# A minibinder for heme-binding protein 2, mutation by mutation

The target is heme-binding protein 2 from the frog Engystomops pustulosus, and the sequence used may be one domain of it.

Target sequence: MLAYRTSPLTSTVNKNPRKTGPPARTKLDIPEEYQHPAFCNGVECPKYRLVKKYPGFEHREYDATKWVSTPVTLDDEGTEAAYINLFKYINGSNSEGMHLSITSPVVVSFKLGYREPKTGTMSIFLSANLKNPPAPLNSNTFLQSYPKASLYVK

Starting minibinder sequence: MAEPLSLSDEDTVIFLFYNKRLPDGTLVIPDAGYVRPPKSAKEIERILRKVLKALEKVLKFFDENGEFSPEER

Predicted complex (target, then binder):
């Protein structure tokens, strides 16, 4: 499964955190695999569990992810407008008026190969704690869900 | 940055921008990169820098008017 459509982490999706009701003995207190990667700088990122490390790559299991996305015109004003649009969604411009937590990453995807790229898609990862993201109010803003994924990541 | 074993489109470039909250509460983007450096890495890096600059401008605007709430901070 690839992240090109709007899943920002192409080869990487994150770990599994949560604490459970059962005694943590079995997992959540112990699984070191559910750490925030250093590149996330303490900000919530897509969660994964490290299944196994091999020479030169590793096998990760990523939890399902949800994203808020919008088309972006790849000039200065278009990029600013897209990010403002998504930031407004995060901060209450949604069907429930919810203020959502800051996460990482912000993703921009586009095709290269025709002259200068003009358009793409910008997406923001939505917190794993948000089970039912509110609907966007802006017609060109949309939600995307990606299933749990098993990835081999270099 | 990790390389997936199964890439869907050789022409697609994906930029990744990671936020960091500084001790004073300011939100910045210290880490940015891309997946699949095609042979035109120089052009991709130029576009990356332009996009990053635009994102940082937006973050500064919201920091001055609201921290992680666009309308409130």
């Amino acid at each position: 499964m690839l992240a090109y459509r709007t899943s920002p982490l192409t080869s990487t999706v994150n770990k599994n955190p949560r604490k459970t009701g059962p005694p943590a003995r079995t997992k959540l207190d112990i699984p070191e695999e559910y750490q925030h990667p250093a590149f996330c700088n303490g900000v919530e990122c897509p969660k994964y569990r490290l299944v196994k490390k091999y020479p030169g790559f590793e096998h990760r299991e990523y939890d399902a992810t949800k994203w808020v996305s919008t088309p972006v015109t790849l000039d200065d004003e278009g990029t600013e407008a897209a990010y403002i649009n998504l930031f407004k969604y995060i901060n209450g411009s949604n069907s429930e008026g919810m203020h959502l937590s800051i996460t990482s990453p912000v993703v921009v995807s586009f095709k290269l190969g025709y002259r200068e790229p003009k358009t793409g898609t910008m997406s923001i990862f939505l917190s794993a704690n948000l089970k039912n993201p509110p609907a966007p109010l802006n017609s060109n803003t949309f939600l995307q869900s990606y299933p749990k994924a098993s990835l081999y990541v270099k | 940055m990790a390389e997936p074993l199964s890439l869907s489109d050789e022409d697609t470039v994906i930029f990744l921008f990671y936020n960091k909250r500084l001790p004073d509460g300011t939100l910045v983007i210290p880490d940015a990169g891309y997946v699949r450096p095609p042979k035109s890495a120089k052009e991709i890096e130029r576009i990356l820098r332009k996009v990053l600059k635009a994102l940082e401008k937006v973050l500064k605007f919201f920091d001055e008017n609201g921290e992680f709430s666009p309308e409130e901070r």

Every structure and every outcome below is computed, not measured, so real binding could turn out differently.

## 1. Leu55 on the helix

The starting design is the first parent. The mutation is Leu55→Ala, on the binder's long helix, where Leu55 packs against the target's Tyr83. The variant is far less likely to bind, by the model, and the parent stays. No trustworthy placement on the target emerges, so there are no new contacts to read. Alanine is still hydrophobic but much smaller, and probably leaves too little surface to cover Tyr83.

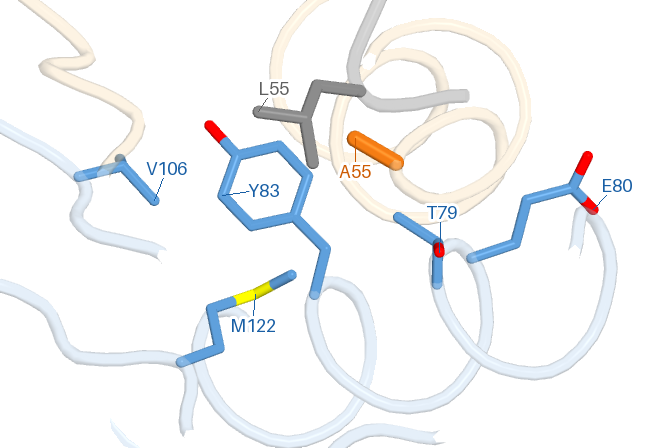
Leu55→Ala laid onto the parent's pose, near target residues Thr79, Glu80, Tyr83, Val106 and Met122, with the old side chain gray, the new one orange and the target's residues blue. The close-ups each come from a single predicted structure, whose polar contacts are dashed; the text follows the consensus of the predictions, so the two can differ.

## 2. Leu55 again, with Phe68

This step tries Leu55→Phe/Phe68→Glu. Leu55 touches the target's Tyr83, while Phe68, in a loop near the binder's end, has no lasting contact with the target. The pair is predicted to be neutral, and the parent is kept. Phe55 reaches more of the target: Thr79, Tyr83, Val106 and Met122. Glu68, like Phe68, makes no steady contact. Phenylalanine seems to fill the space that alanine could not, though the wider contact brings no predicted gain.

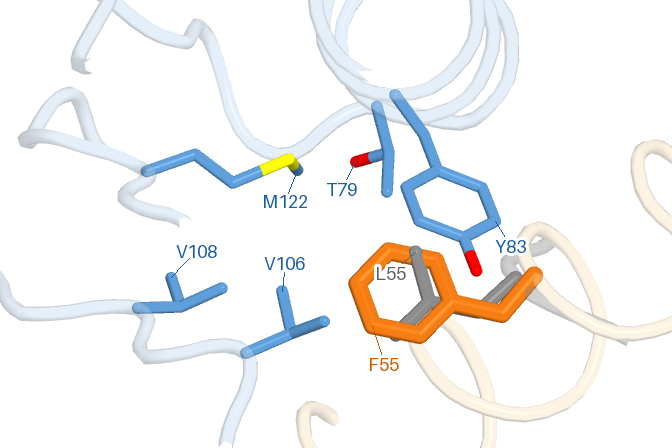
Leu55→Phe beside target residues Thr79, Tyr83, Val106, Val108 and Met122.

## 3. Phe17 on the first strand

The mutation is Phe17→Tyr. Phe17 lies on the binder's first strand, where its backbone hydrogen-bonds with that of the target's Val106 and its ring packs on Val106 and Val108. Tyrosine adds only a hydroxyl, yet the variant is less likely to bind, by the model, and is not carried forward. The backbone bond survives, but the ring's packing on both valines is lost. Elsewhere, the binder's Leu59 loses the target's Phe87 and Leu27 loses Ile102. A likely reason is that a polar hydroxyl suits this greasy patch poorly.

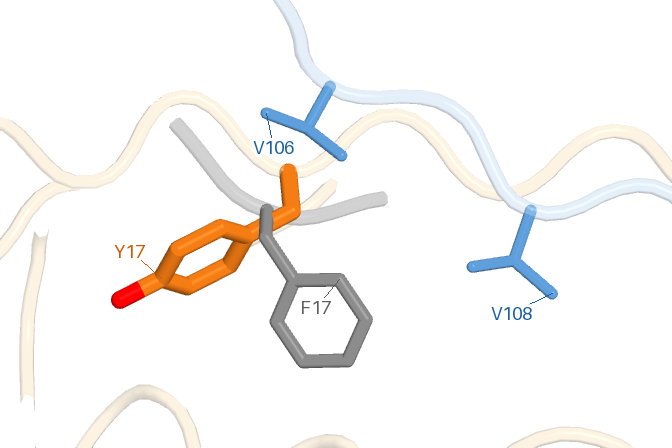
Phe17→Tyr beside the target's Val106 and Val108.

## 4. Pro30 and Ile44

Here the mutations are Pro30→Gln/Ile44→Leu. Pro30, in a loop, only grazes the target's Asn41; Ile44, on the helix, packs on Leu112. Together they are predicted to make little difference, and the parent is unchanged. Gln30 now rests properly against Asn41, and Leu44 keeps the contact with Leu112. Leucine and isoleucine are similar in size and greasiness, which may be why the swap at 44 is tolerated.

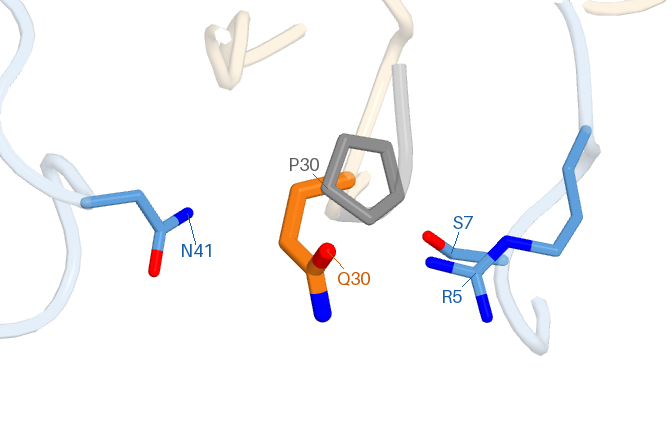
Pro30→Gln near target residues Arg5, Ser7 and Asn41.

## 5. Gly33 on the third strand

The mutation is Gly33→Arg. Glycine has no side chain to offer, and at this position it makes no steady contact with the target. The change is predicted to be beneficial, so the variant becomes the new parent. Arg33 now packs on the target's Phe39. The gain plausibly comes from the long side chain, which covers an aromatic ring that glycine could not reach.

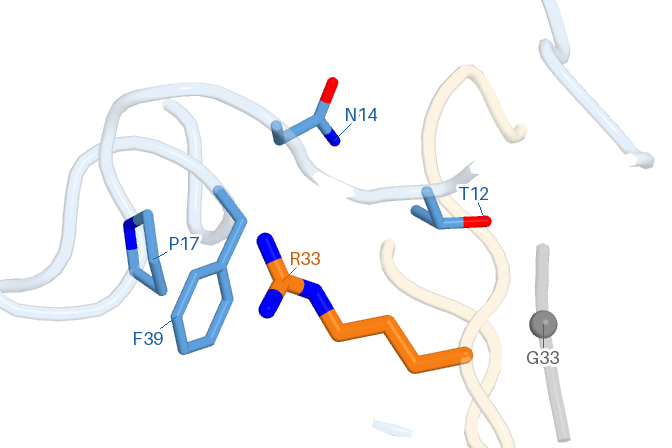
Gly33→Arg near target residues Thr12, Asn14, Pro17 and Phe39.

## 6. Asn19 on the first strand

The mutation is Asn19→Leu. The side chain of Asn19 hydrogen-bonds to the backbone of the target's Thr103, and its own backbone bonds to Ser104. The variant is more likely to bind, by the model, and becomes the parent. The side-chain bond to Thr103 is gone, while the backbone bond to Ser104 remains. No new contact for Leu19 accounts for the gain; perhaps a greasy side chain simply costs less to bury here than a polar one.

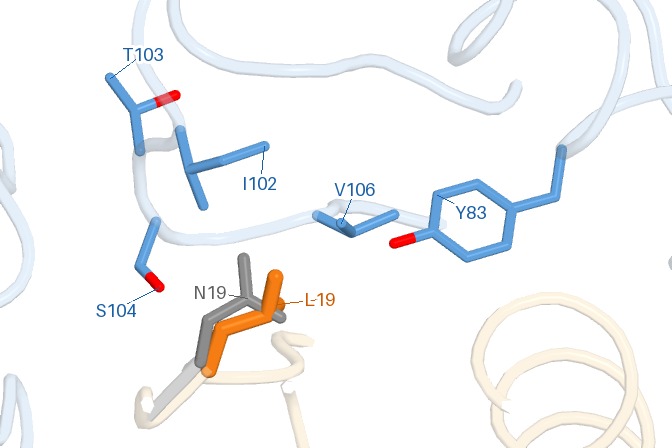
Asn19→Leu near target residues Tyr83, Ile102, Thr103, Ser104 and Val106.

## 7. Phe15 and Tyr18

Two mutations on the first strand come together: Phe15→Leu/Tyr18→Val. Phe15 packs on the target's Val108 and Phe110, with a backbone hydrogen bond to Val108. Tyr18 packs on Phe39, Cys40, Cys45 and Pro105. The pair is predicted to be deleterious, and the parent stands. Leu15 keeps every listed contact of Phe15, but Val18 retains only faint contact, with Asn41 and Ser104. Losing the large tyrosine ring may well matter, though this pair cannot separate the two effects.

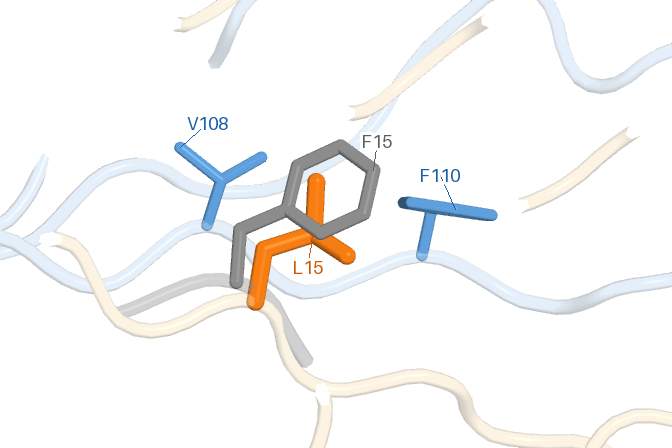
Phe15→Leu beside the target's Val108 and Phe110.

## 8. Lys20 on the first strand

The mutation is Lys20→Arg, which keeps the positive charge. Lys20 packs on the target's Asn41. By the model, the variant is less likely to bind, and it is set aside. Arg20 has only light contact with Phe39, Asn41 and Val43, and the binder's Val58 loses the target's Ile84. Since the charge is the same, the bulkier end of arginine may be what fits less well.

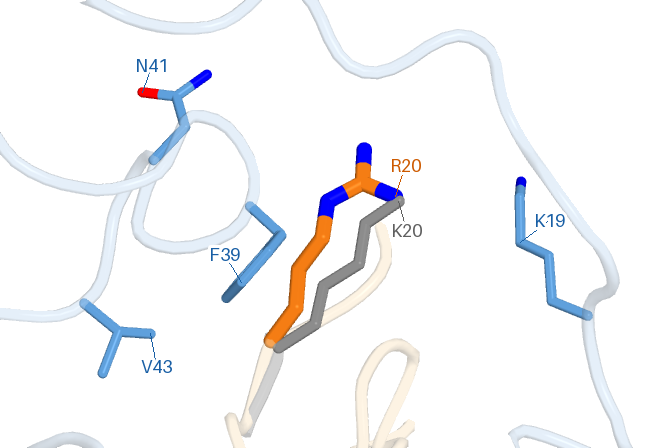
Lys20→Arg near target residues Lys19, Phe39, Asn41 and Val43.

## 9. Val58 on the helix

The mutation is Val58→Arg. Val58 faces the target's Glu80, Tyr83 and Ile84. An arginine could pair with the glutamate, but would bring charge to a partly greasy surface. The variant is predicted to be deleterious, and the parent remains. Arg58 touches the same three residues and does form a salt bridge with Glu80, while the binder's Phe62 loses its packing on Ile84. The new salt bridge probably doesn't repay the cost of placing a charge beside hydrophobic neighbors.

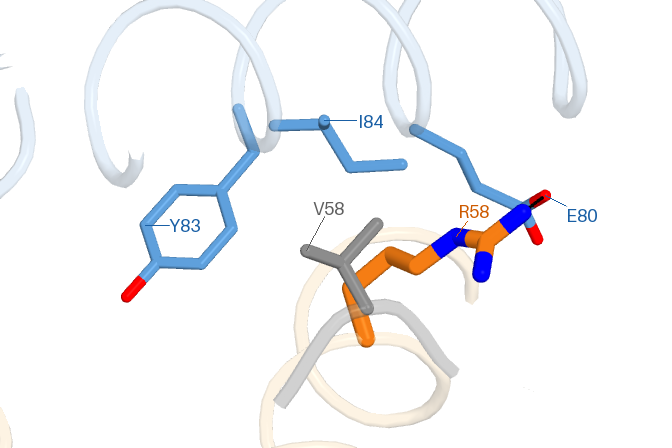
Val58→Arg beside target residues Glu80, Tyr83 and Ile84.

## 10. Arg21 on the first strand

The mutation is Arg21→Val. Arg21 makes only slight contact with the target's Val43 and Ile102, so it looks like a minor player. Even so, the variant is far less likely to bind, by the model, and is dropped. It has no reliable predicted placement, so its contacts cannot be compared. The faint contacts of Arg21 do not explain so large a drop.

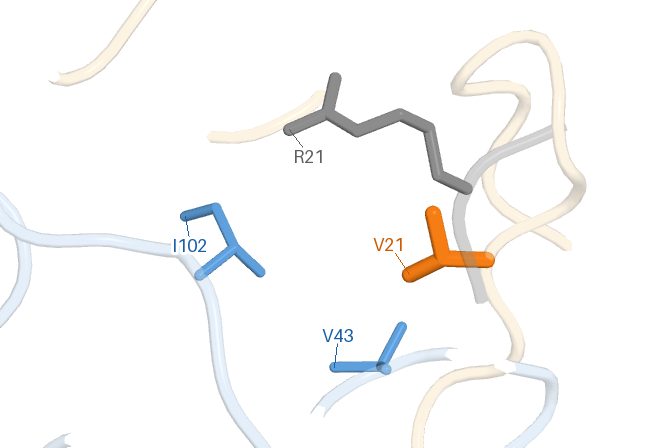
Arg21→Val laid onto the parent's pose, near the target's Val43 and Ile102.

## 11. Thr12 and Leu16

The mutations are Thr12→Arg/Leu16→Ile, both on the first strand. Thr12 lightly brushes the target's Phe110 and Lys111; Leu16 packs on Pro105 and Val107. Together they are predicted to be beneficial, and the double variant is the new parent. Arg12 gains a hydrogen bond to Ser109 and packs firmly on Phe110 and Lys111, while Ile16 keeps its predecessor's contacts. The longer, polar arginine is the likelier source of the gain, but the pair alone does not prove it.

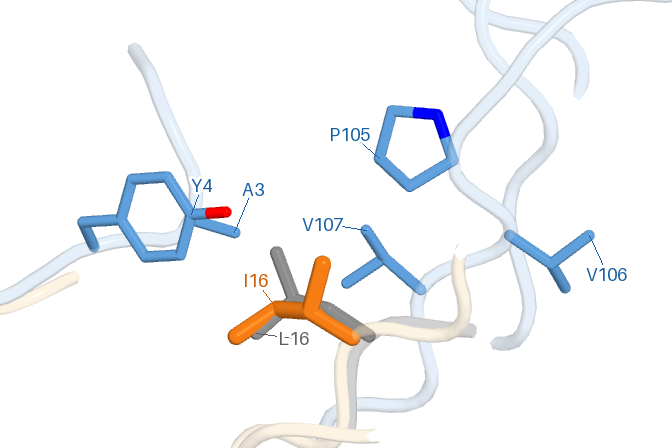
Leu16→Ile near target residues Ala3, Tyr4, Pro105, Val106 and Val107.

## 12. Ile16 and Ile44

Now the mutations are Ile16→Phe/Ile44→Phe. Ile16 packs on the target's Pro105 and Val107, and Ile44, on the helix, on Leu112. The pair is much less likely to bind, by the model, and the parent holds. Phe16 keeps both contacts, but Phe44 has no steady one, and the binder's Arg12 loses the target's Phe110. Added bulk may be hard to fit at one or both sites; which one is not resolved.

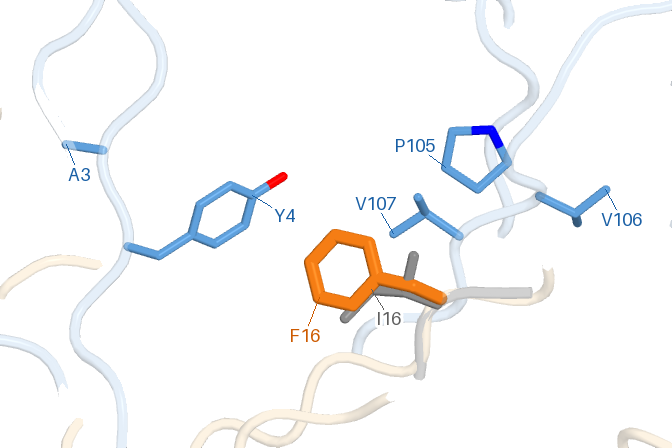
Ile16→Phe near target residues Ala3, Tyr4, Pro105, Val106 and Val107.

## 13. Phe15 and Leu59

This step combines Phe15→Leu/Leu59→Phe. Phe15 packs on the target's Val108 and Phe110; Leu59, on the helix, packs on Tyr83 and Phe87. The outcome is predicted to be deleterious, and the parent is retained. Leu15 again preserves the contacts of Phe15, including the backbone bond to Val108. Phe59 holds Tyr83 but loses Phe87. The larger ring may fit less well at 59, but the blame cannot be divided between the two.

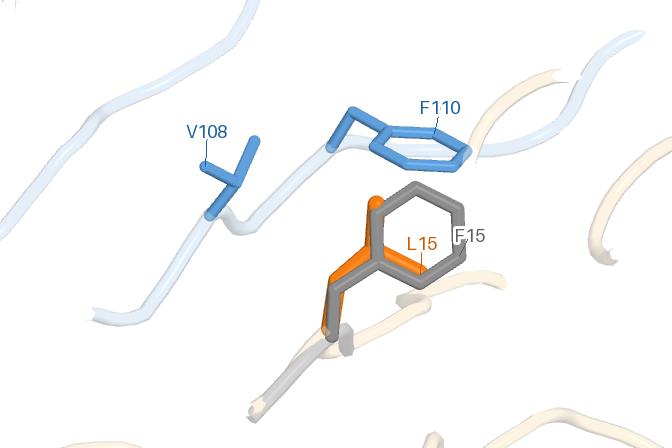
Phe15→Leu beside the target's Val108 and Phe110.

## 14. Ser8 in the leading loop

The mutation is Ser8→Asn, one polar residue for another. Ser8 has no steady contact with the target. The variant is nevertheless less likely to bind, by the model, and the parent stays. Asn8 makes no steady contact either, though its neighbor Asp9 no longer packs on the target's Lys111. That loss may contribute, but the contacts leave the result largely unexplained.

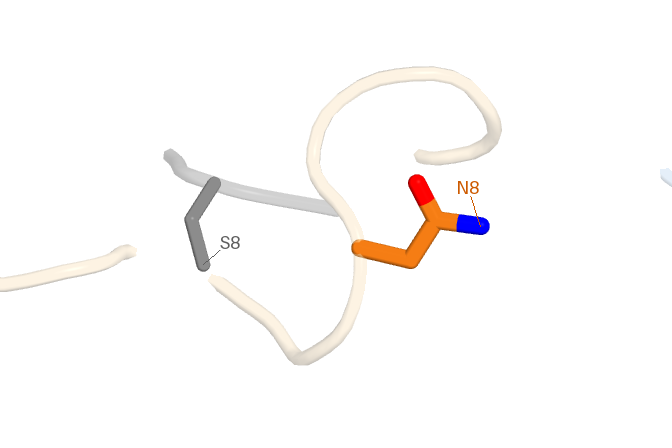
Ser8→Asn, with the old binder laid onto the new pose and no target residue close enough to be drawn.

## 15. Leu5 and Val35

The mutations are Leu5→Phe/Val35→Ile. Leu5, in the leading loop, packs on the target's Tyr146; Val35, on the third strand, packs on Arg5. The model sees no real difference, and the parent is kept. Phe5 holds Tyr146 and adds Val107, whereas Ile35 loses Arg5 and the binder's Arg12 loses Phe110. Gains and losses may roughly cancel.

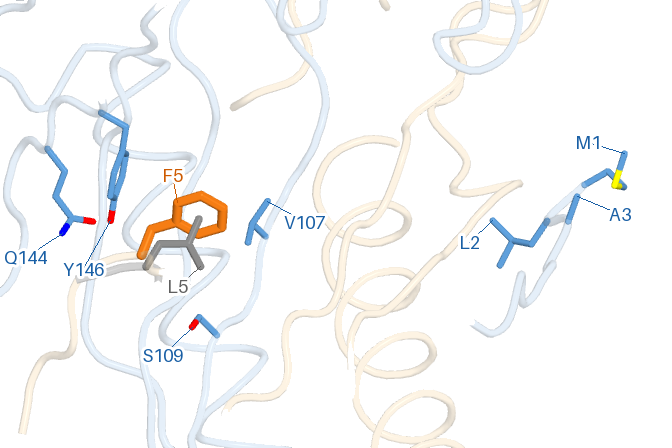
Leu5→Phe near target residues Met1, Leu2, Ala3, Val107, Ser109, Gln144 and Tyr146.

## 16. Leu55 once more

The mutation is Leu55→Met. In the current parent, Leu55 packs on the target's Tyr83 and Met122. The change is predicted to be neutral, so the parent is not replaced. Met55 keeps both contacts and adds Val106, while the binder's Asp9 loses its packing on Lys111. Methionine is also long and hydrophobic, which probably explains why it can stand in for leucine.

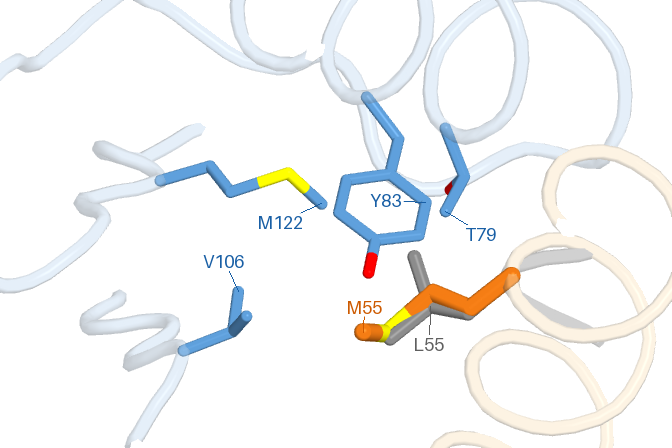
Leu55→Met beside target residues Thr79, Tyr83, Val106 and Met122.

## 17. Arg12 on the first strand

The mutation is Arg12→Thr, with Ile16 left in place. Arg12 hydrogen-bonds to the target's Ser109 and packs on Phe110 and Lys111. The variant is predicted to be deleterious, and the parent is kept. Thr12 merely skims Phe110 and Lys111, and the bond to Ser109 is gone. This isolates position 12: with Ile16 present, arginine is favored over threonine, probably for its longer reach.

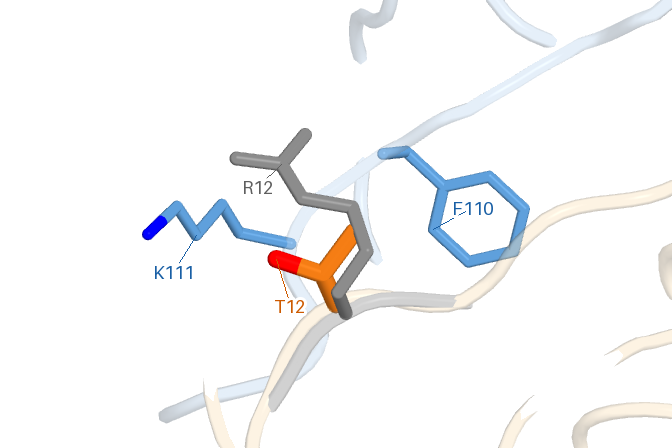
Arg12→Thr near the target's Phe110 and Lys111, with the old binder laid onto the new pose.

## The overall best design

The overall best is the parent set in step 11, which carries Gly33→Arg, Asn19→Leu and Thr12→Arg/Leu16→Ile. It is far more likely to bind than the starting design, by the model.

Final minibinder sequence: MAEPLSLSDEDRVIFIFYLKRLPDGTLVIPDARYVRPPKSAKEIERILRKVLKALEKVLKFFDENGEFSPEER

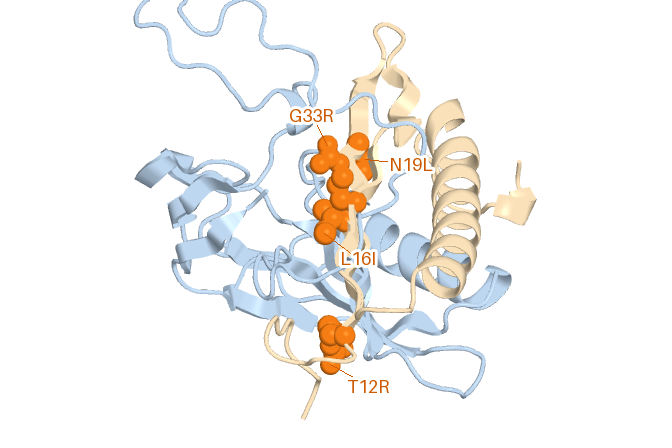
The whole final complex, with the target pale blue, the binder pale orange and the side chains that differ from the start shown as orange spheres.

## What this target wants from a binder

The predictions favor a two-part interface. The binder's first strand pairs with the target's strand around Val106 to Leu112, through backbone bonds from Asp11, Val13, Phe15 and Phe17. Its helix lies over the target's Thr79, Glu80, Tyr83, Ile84 and Phe87.

On the strand, position 17 favors phenylalanine over tyrosine, and position 19 leucine over asparagine. Position 12 favors a long arginine, and position 20 lysine even over arginine. Arg21 is best left alone, for reasons the contacts do not show. Phe15 and Tyr18 look worth keeping, but they were only changed alongside other residues. On the third strand, Arg33 is favored for covering the target's Phe39.

On the helix, position 55 needs a sizeable hydrophobic side chain: leucine and methionine serve about equally, phenylalanine seems to as well, and alanine is too small. Position 58 favors valine, even though arginine can reach Glu80; Lys57 already forms a salt bridge there. Position 44 appears to accept isoleucine or leucine.

What to avoid, then, is shrinking Leu55, putting polar or charged groups against the greasy patches at 17 and 58, and, more tentatively, adding bulky rings at 16, 44 or 59. More contacts alone are no guarantee: several variants gain some without any predicted benefit.